The surface that this binder covers is a stretch of β-sheet and its adjoining loops on a lipocalin-like domain-containing protein from Dysgonomonas. The strands expose a tryptophan and several small hydrophobic side chains, with charged and polar groups around them. The binder is a minibinder of 76 residues.

Target sequence: MNTKDLLLIATIVFTMILGCTPKNNTQEAKVNGWYFVDFKAPDSIGEIIVSIKDFDSLKFESWKVTNIDGVDSVYVINGKVKPSKMKVYGDATRKSIGKFIVFLYNGQKICMPMLNDRIDKGNFAISSQALSSNKDKMLEMYESLKEEID

Starting binder sequence: VIRIYFSDSIDDADLEVERVDVEYPDDNDDGIAIVTVYYTLRGERKRFRALVLLNDDGVPLMINPLDNDGDLVIIQ

This is the structural model for those sequences.
């Protein structure tokens, strides 16, 4: 275990205390994308940060994760905003340090990650408790989002 | 058994981190880690997993819980 792993462990334990799981009550009127979280709003969804139109790329990934209980498969959608939106996204992630942002897909809050630092390269990762082990549903969302970008 | 204190709100008697597994993808161009924490809280064994986005220096940027055996997280 190296110093990099120790930093990850410290941050993750802190997140276990402060993290939250989204509760879905959002109507489909909102575009797919990343939003600020605003707990004072009726659905906890604040202003849009970047929409699906601002995405440059998406990549579907799978990993085998070996652990005490055996081997798990974890599914993730990795993405990147367009270069022209990297500053908007970076500024939004900085404003959200110690807070959350939320990804909306077809009116559903998919994930609500905690931000620990500013993201300068426009990258993001989408996965959730409901989807990370469900290849078919994650791939369905990936293909739908990919079509919307293209 | 590993006992680690990470915040002021955690008492040693209440939380005990038993094991942490960190998995990196073979080609880590995307800067991703999957972290699995096995812990005991008030005598009950639990598991927490997160997807972590890292910068080039290994600093966590974004933490996305994937698997949480724990109870509801308090939202403020």
């Amino acid at each position: 275990m190296n110093t990099k792993d120790l930093l990850l462990i410290a941050t993750i334990v802190f997140t276990m205390i402060l993290g939250c799981t989204p509760k879905n009550n959002t109507q489909e009127a909102k575009v797919n994308g990343w939003y600020f979280v605003d707990f004072k709003a009726p659905d906890s969804i604040g202003e849009i940060i970047v929409s699906i139109k601002d995405f440059d790329s998406l990549k579907f990934e799978s990993w085998k994760v070996t652990n005490i209980d055996g081997v798990d498969s974890v599914y993730v959608i990795n993405g990147k905003v367009k270069p022209s939106k990297m500053k908007v996204y970076g500024d939004a992630t900085r404003k959200s340090i110690g807070k959350f942002i939320v990804f909306l897909y077809n009116g559903q809050k998919i994930c609500m990650p905690m931000l620990n630092d500013r993201i300068d390269k426009g990258n993001f990762a989408i996965s959730s408790q409901a989807l990370s082990s469900n290849k078919d549903k994650m791939l369905e969302m990936y293909e739908s989002l990919k079509e919307e970008i293209d | 058994v590993i006992r680690i204190y990470f915040s002021d709100s955690i008492d040693d008697a209440d939380l005990e981190v038993e094991r942490v597994d960190v998995e990196y993808p073979d080609d880590n161009d995307d800067g991703i880690a999957i972290v699995t924490v096995y812990y005991t809280l008030r005598g009950e064994r639990k598991r927490f997993r997160a997807l972590v986005l890292l910068n080039d220096d290994g600093v966590p940027l974004m933490i996305n819980p994937l698997d949480n055996d724990g109870d509801l997280v308090i939202i403020q």

All structures and outcomes described here are computed predictions, and none comes from an experiment. Each step applies one or more mutations to the current lead, the best design so far, which at first is the starting binder. Mutations always refer to the binder, and target residues are marked as such.

Step 1 makes P25L+Y39F+N68L, and the predicted interface becomes neither stronger nor weaker. Binder L25 rests against target W63 as the proline did, and F39 keeps the contact with target M16 without the tyrosine hydroxyl. Binder L68 only grazes target T21 and Q129. Elsewhere, binder D30 loses its hydrogen bond to target N78 but also escapes the like charge of target E61, changes that may offset each other. The starting binder remains the lead.

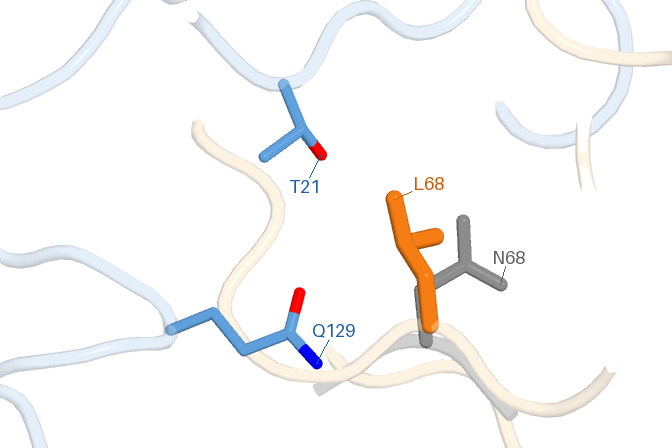
N68L near target T21 and Q129, with the old side chain in gray, the new one in orange and target residues in blue. Each close-up shows one of several predicted models, with close polar atoms joined by dashes; only those that persist from model to model count as bonds in the text.

Step 2 makes P25R+L53I+I63V, and the modelled grip on the target tightens. Binder R25 keeps the contact with target W63 and adds a salt bridge to target E61 and a hydrogen bond to the backbone of target S62. Arginine suits such a site because its long stem can lie along a ring while its charged tip reaches an acid. Binder I53 touches target F124 as well as N123, while V63 gives up contacts with target T11, I12 and T15 but stays paired with the backbone of target M114.

The pose shifts, bringing binder I32 against target N78 and A125. The salt bridge is an attractive explanation, but this step cannot apportion the credit. All three mutations are carried forward in the new lead.

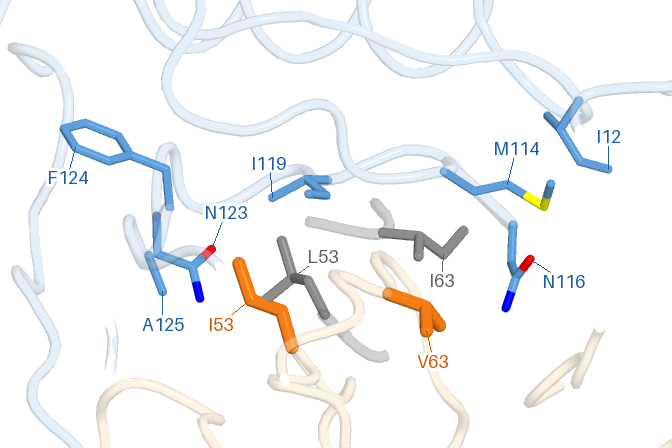
I63V and L53I, with target I12, M114, N116, I119, N123, F124 and A125.

Step 3 introduces Y5F+V63R+L72Q, giving a variant predicted to be a weaker binder than the current lead. Binder F5 loses the tyrosine's contact with target T3, and position 72 has no lasting contact in either form. Binder R63 keeps the backbone pairing with target M114 but finds no partner for its charge, and the backbone hydrogen bond from binder I75 to target N116 disappears. Any of these changes could contribute, and none of the mutations is kept.

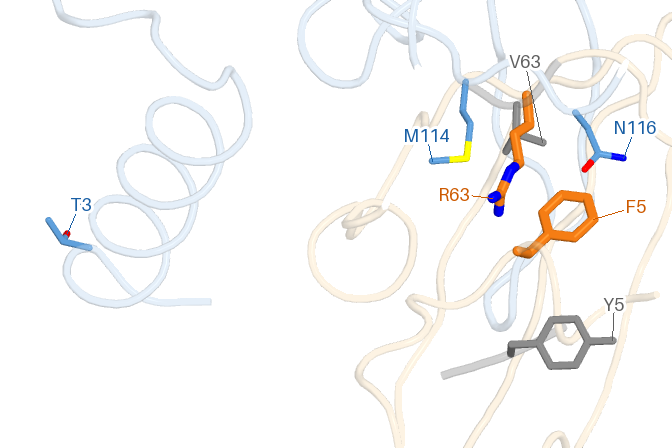
V63R and Y5F, with target T3, M114 and N116.

Step 4 tries Y38W, which is expected to make the binder inferior to the current lead. On the binder's third strand, Y38 hydrogen-bonds to target N67 and the backbone of target T66, and leans on target I68. Tryptophan holds none of these contacts, and the pose shifts. The larger ring, which lacks the hydroxyl, probably fits this loop poorly, so Y38 stays.

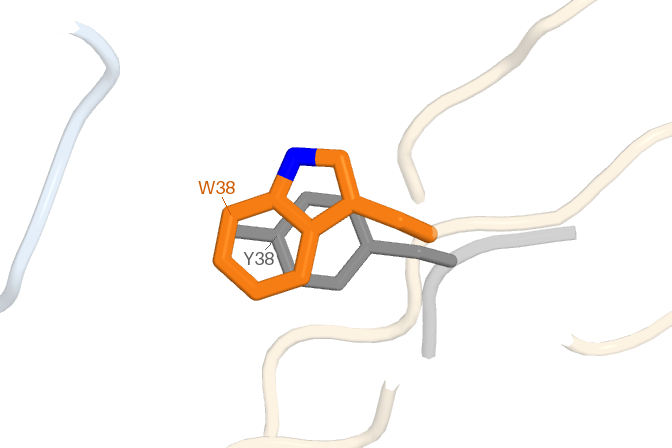
Y38W, with the old binder laid onto the new pose and no target residue near enough to draw.

Step 5 reverses a loop charge with D8K, and the computed affinity is on par with the current lead. Binder D8 touches target K4 and hydrogen-bonds to its backbone, but also sits near the like charge of target D5. Lysine makes no persistent contact, so a favorable and an unfavorable interaction vanish together and may roughly cancel. The lead keeps D8.

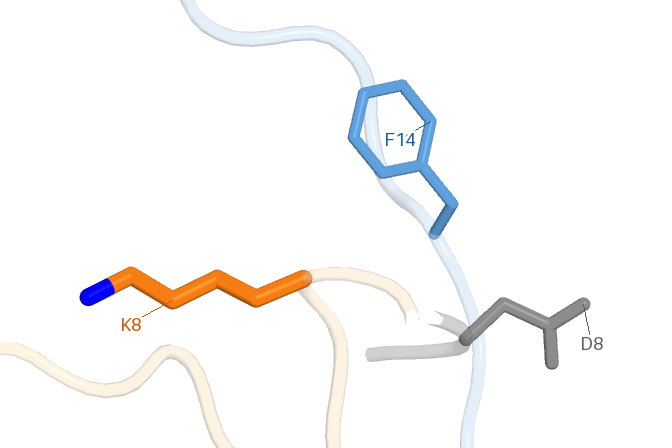
D8K and target F14, with the old binder laid onto the new pose.

In step 6, once I53T is made, the predicted interaction with the target is preserved. Isoleucine on the fourth strand lies against target N123 and F124, whereas the smaller, more polar threonine only brushes target I119, N123 and A125. Nearby contacts are traded: binder N64 gains target C111, for example, while binder I32 loses target A125. The isoleucine's packing therefore seems dispensable, although the lead retains it.

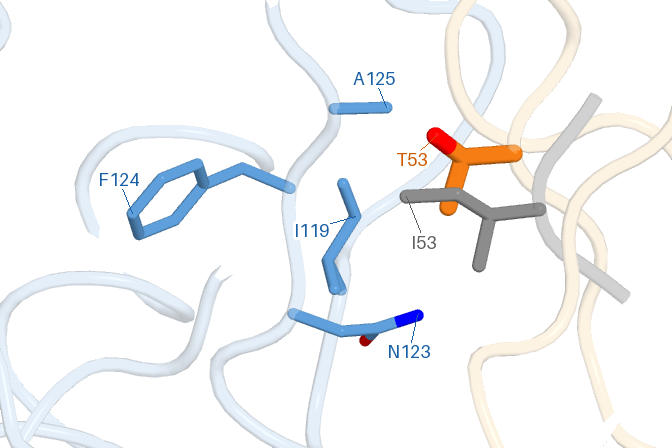
I53T among target I119, N123, F124 and A125.

Under L66K, in step 7, the modelled interface becomes weaker. Binder L66 sits in a loop and nestles against target S127, S128 and S132, while lysine makes only glancing contact in that region. Although serines are polar, they offer no countercharge to lysine, and the compact, branched leucine probably covers them better. L66 is retained.

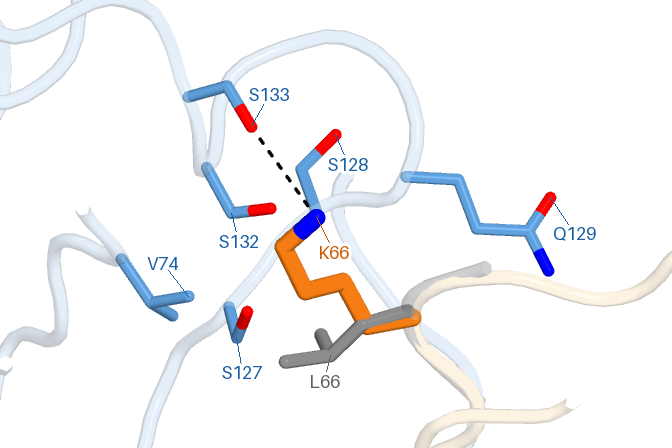
L66K beside target V74, S127, S128, Q129, S132 and S133.

Step 8 makes R49Y, and the predicted grip loosens. From the fourth strand, binder R49 forms a salt bridge with target D72, hydrogen-bonds to the backbone of target T66 and touches target V65. Tyrosine looks well connected too, lying against target V65, D72 and V74 and hydrogen-bonding to target N67 and D72. In the shifted pose, binder R47 even gains a salt bridge to target D69. These additions apparently do not repay the loss of the arginine's charge pair and backbone bond, and R49 stays.

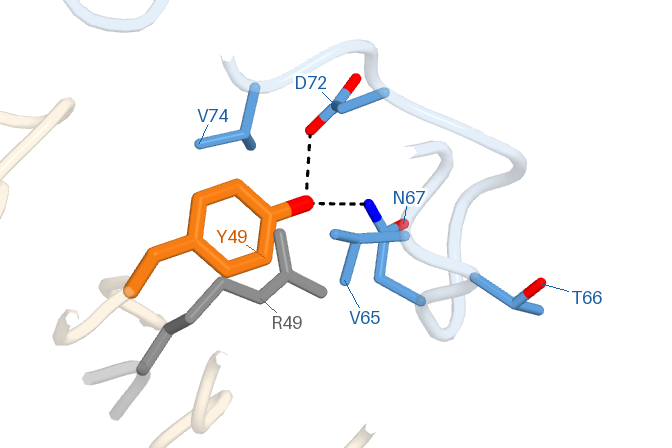
R49Y with target V65, T66, N67, D72 and V74.

Step 9 introduces Y5E+I32P+V63I, and the variant is predicted to bind about as well as the current lead. Binder E5 loses the contact with target T3. Binder P32 still meets target N78 and A125 but no longer reaches target W63, and I63 keeps the backbone pairing with target M114. As the pose shifts, binder D30 trades its salt bridge to target K59 for one to target K121, and binder N28 hydrogen-bonds to target E61. Gains may balance losses, and the lead is unchanged.

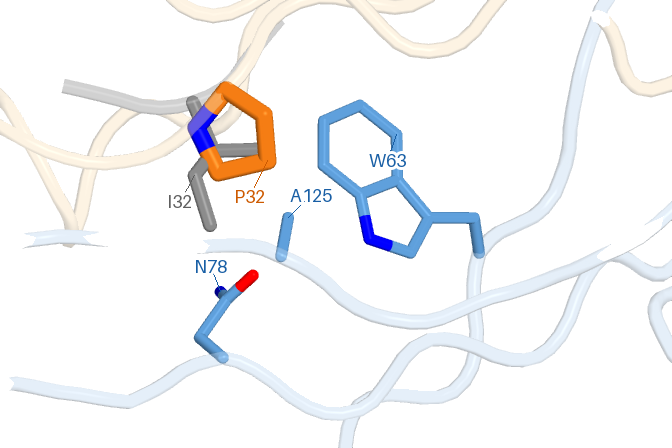
I32P with target W63, N78 and A125.

Step 10 tries D8M, which leaves the binder inferior to the current lead in predicted binding. Methionine loses the contacts with target K4, but lysine lost them too at no evident cost, so they cannot explain the result. Here the pose also shifts and binder I75 loses its bond to target N116, yet both were tolerated in step 9. The cause remains unclear, and D8 stays.

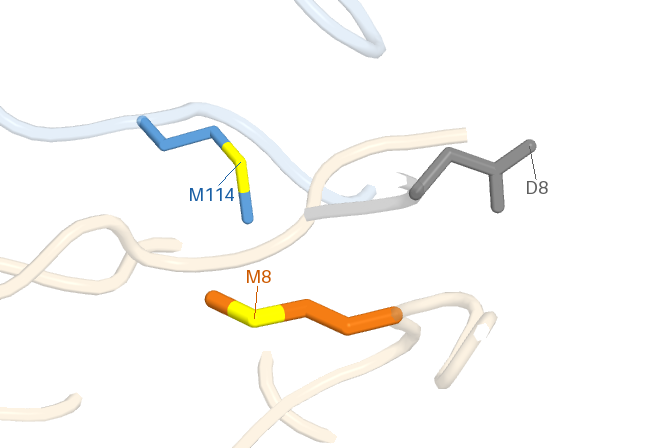
D8M and target M114, with the old binder superimposed on the new pose.

Step 11 makes N68D, and the computed affinity improves over the current lead. Asparagine and aspartate alike only skim target Q129 from this binder loop. Binder N64 gains a contact with target C111, but that also appeared in step 6 without a net benefit. The added negative charge may act through loop shape or longer-range electrostatics, though the contacts do not establish this. N68D joins the lead.

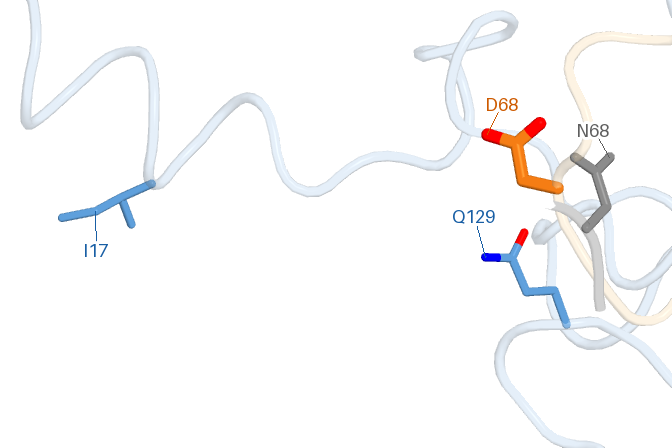
N68D near target I17 and Q129.

In step 12, once E23Q is made, the modelled interaction is undermined. On the second strand, glutamine keeps the glutamate's contact with target W63 and adds hydrogen bonds to the backbone of target K64 and T66. However, the pose shifts, and binder P60 and I75 both lose their backbone hydrogen bonds to target N116. A local gain seems to be paid for elsewhere in the interface, so the lead keeps E23.

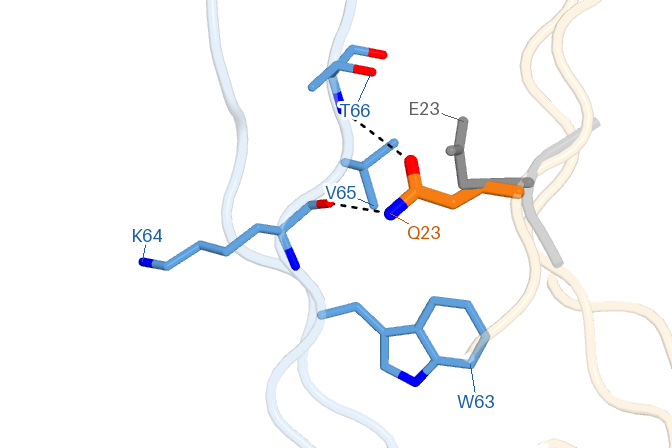
E23Q with target W63, K64, V65 and T66, the old binder laid onto the new pose.

Under I32Q+Y38T+D67F, in step 13, the predicted interface becomes weaker. Binder Q32 touches target W63 and hydrogen-bonds to target N78 but leaves target A125. The short T38 still meets target I68 but loses the tyrosine's hydrogen bonds, and position 67 remains at the fringe near target Q129. The pose moves, and binder D30 loses its salt bridge to target K59. The changes at binder positions 32 and 38 are both plausible causes, and the set is dropped.

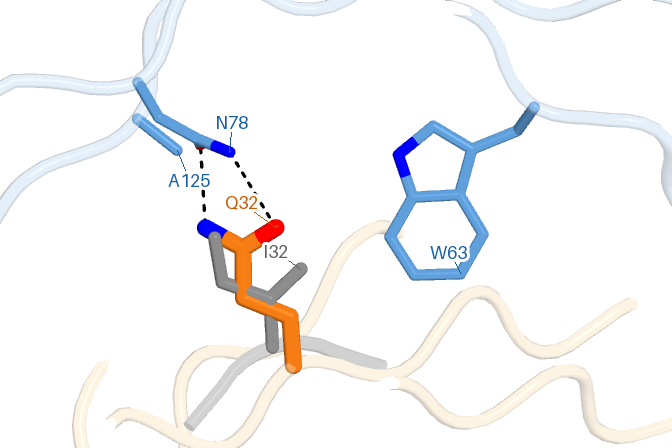
I32Q with target W63, N78 and A125, the old binder laid onto the new pose.

Step 14 makes I32R, and the modelled grip loosens greatly. From the third strand, binder I32 fits among target W63, N78 and A125. Arginine keeps only target N78, to which it hydrogen-bonds. In the altered pose, binder R25 loses its packing against target E61 and W63 and its bond to target S62, while binder D26 approaches the like charge of target E61. A long, charged side chain probably cannot fit this compact site without displacing its neighbors. I32 stays.

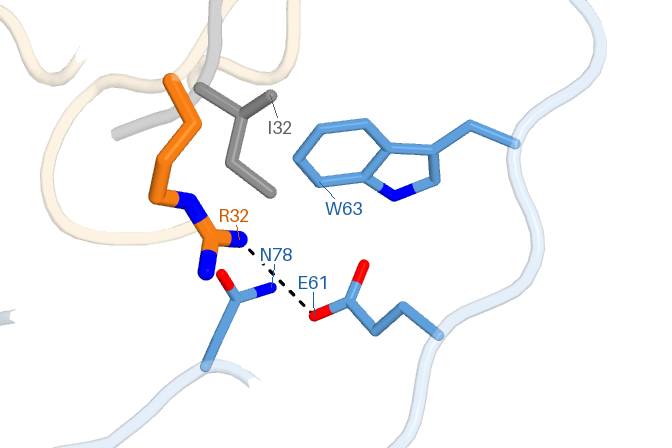
I32R with target E61, W63 and N78, the old binder superimposed on the new pose.

Step 15 introduces V63T+L66F+I75A, giving a variant predicted to be a far weaker binder than the current lead. Binder T63 adds hydrogen bonds to target N116, and F66 keeps the leucine's serine contacts while reaching target V74. Against this, binder A75 lacks the backbone bond to target N116, and the shifted pose breaks the bonds from binder P60 to target N116 and from binder Y38 to target N67. These exchanges do not readily explain so large a decline or single out one mutation. None is kept.

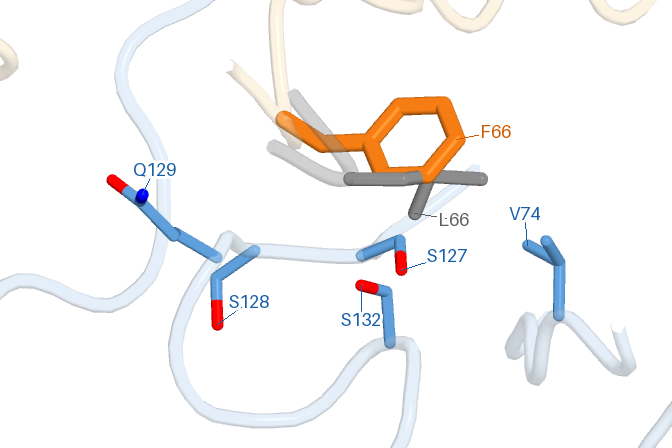
L66F with target V74, S127, S128, Q129 and S132, the old binder laid onto the new pose.

Step 16 tries D21S, which is expected to make the binder inferior to the current lead. On the second strand, binder D21 scarcely reaches target T66, and serine has no stable contact. The pose nevertheless shifts, and although binder R49 gains target V74, binder Y38 loses its hydrogen bond to target N67 and binder N64 leaves target C111. The aspartate may help indirectly by positioning other binder residues, and it is retained.

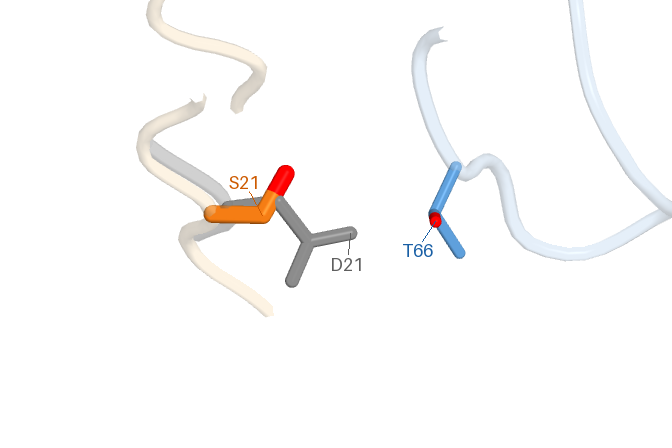
D21S and target T66, with the old binder laid onto the new pose.

The best design is thus the lead from step 11, which carries P25R+L53I+I63V+N68D and is predicted to bind far better than the starting binder.

Final binder sequence: VIRIYFSDSIDDADLEVERVDVEYRDDNDDGIAIVTVYYTLRGERKRFRALVILNDDGVPLMVNPLDDDGDLVIIQ

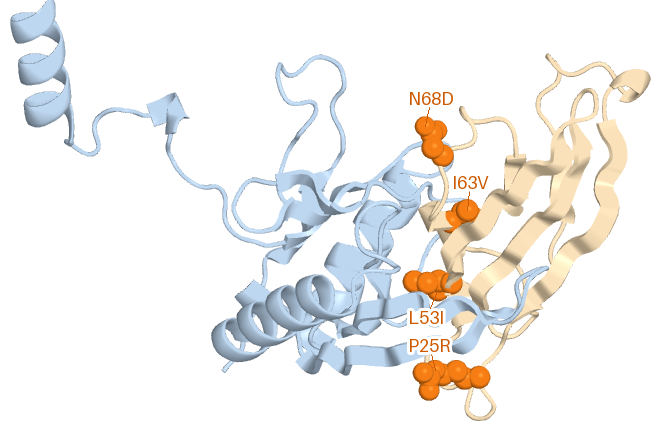
The whole final complex, with the target in pale blue, the binder in pale orange and the side chains that differ from the start as orange spheres.

Against this target, the predictions favor a compact hydrophobic center. Binder I32, I34 and L51 cover the patch formed by target W63, V65, V74, V76 and A125, and position 32 appears to suit a modest nonpolar side chain. Alongside, binder L61 and V63 pair their backbones with the target loop from M114 to D117, while binder M62 lies against target I101, P113, L115 and I119. Several of these residues were never mutated, so their importance is inferred from the modelled structure alone. Valine or isoleucine appears acceptable at binder position 63, isoleucine or threonine at 53, and leucine is preferred at 66.

Around that center, the predictions favor specific polar partners: binder R25 beside target E61 and W63, binder R49 opposite target D72, and binder Y38 against target T66 to I68. They also favor acidic residues at binder positions 21, 23 and 68, for reasons the direct contacts do not settle. The substitutions to avoid are arginine at 32 above all, then lysine at 66, tryptophan at 38, tyrosine at 49 and methionine at 8. New contacts at a mutated residue are a poor guide by themselves, since several variants gain them while losing established contacts elsewhere and are predicted to bind less well.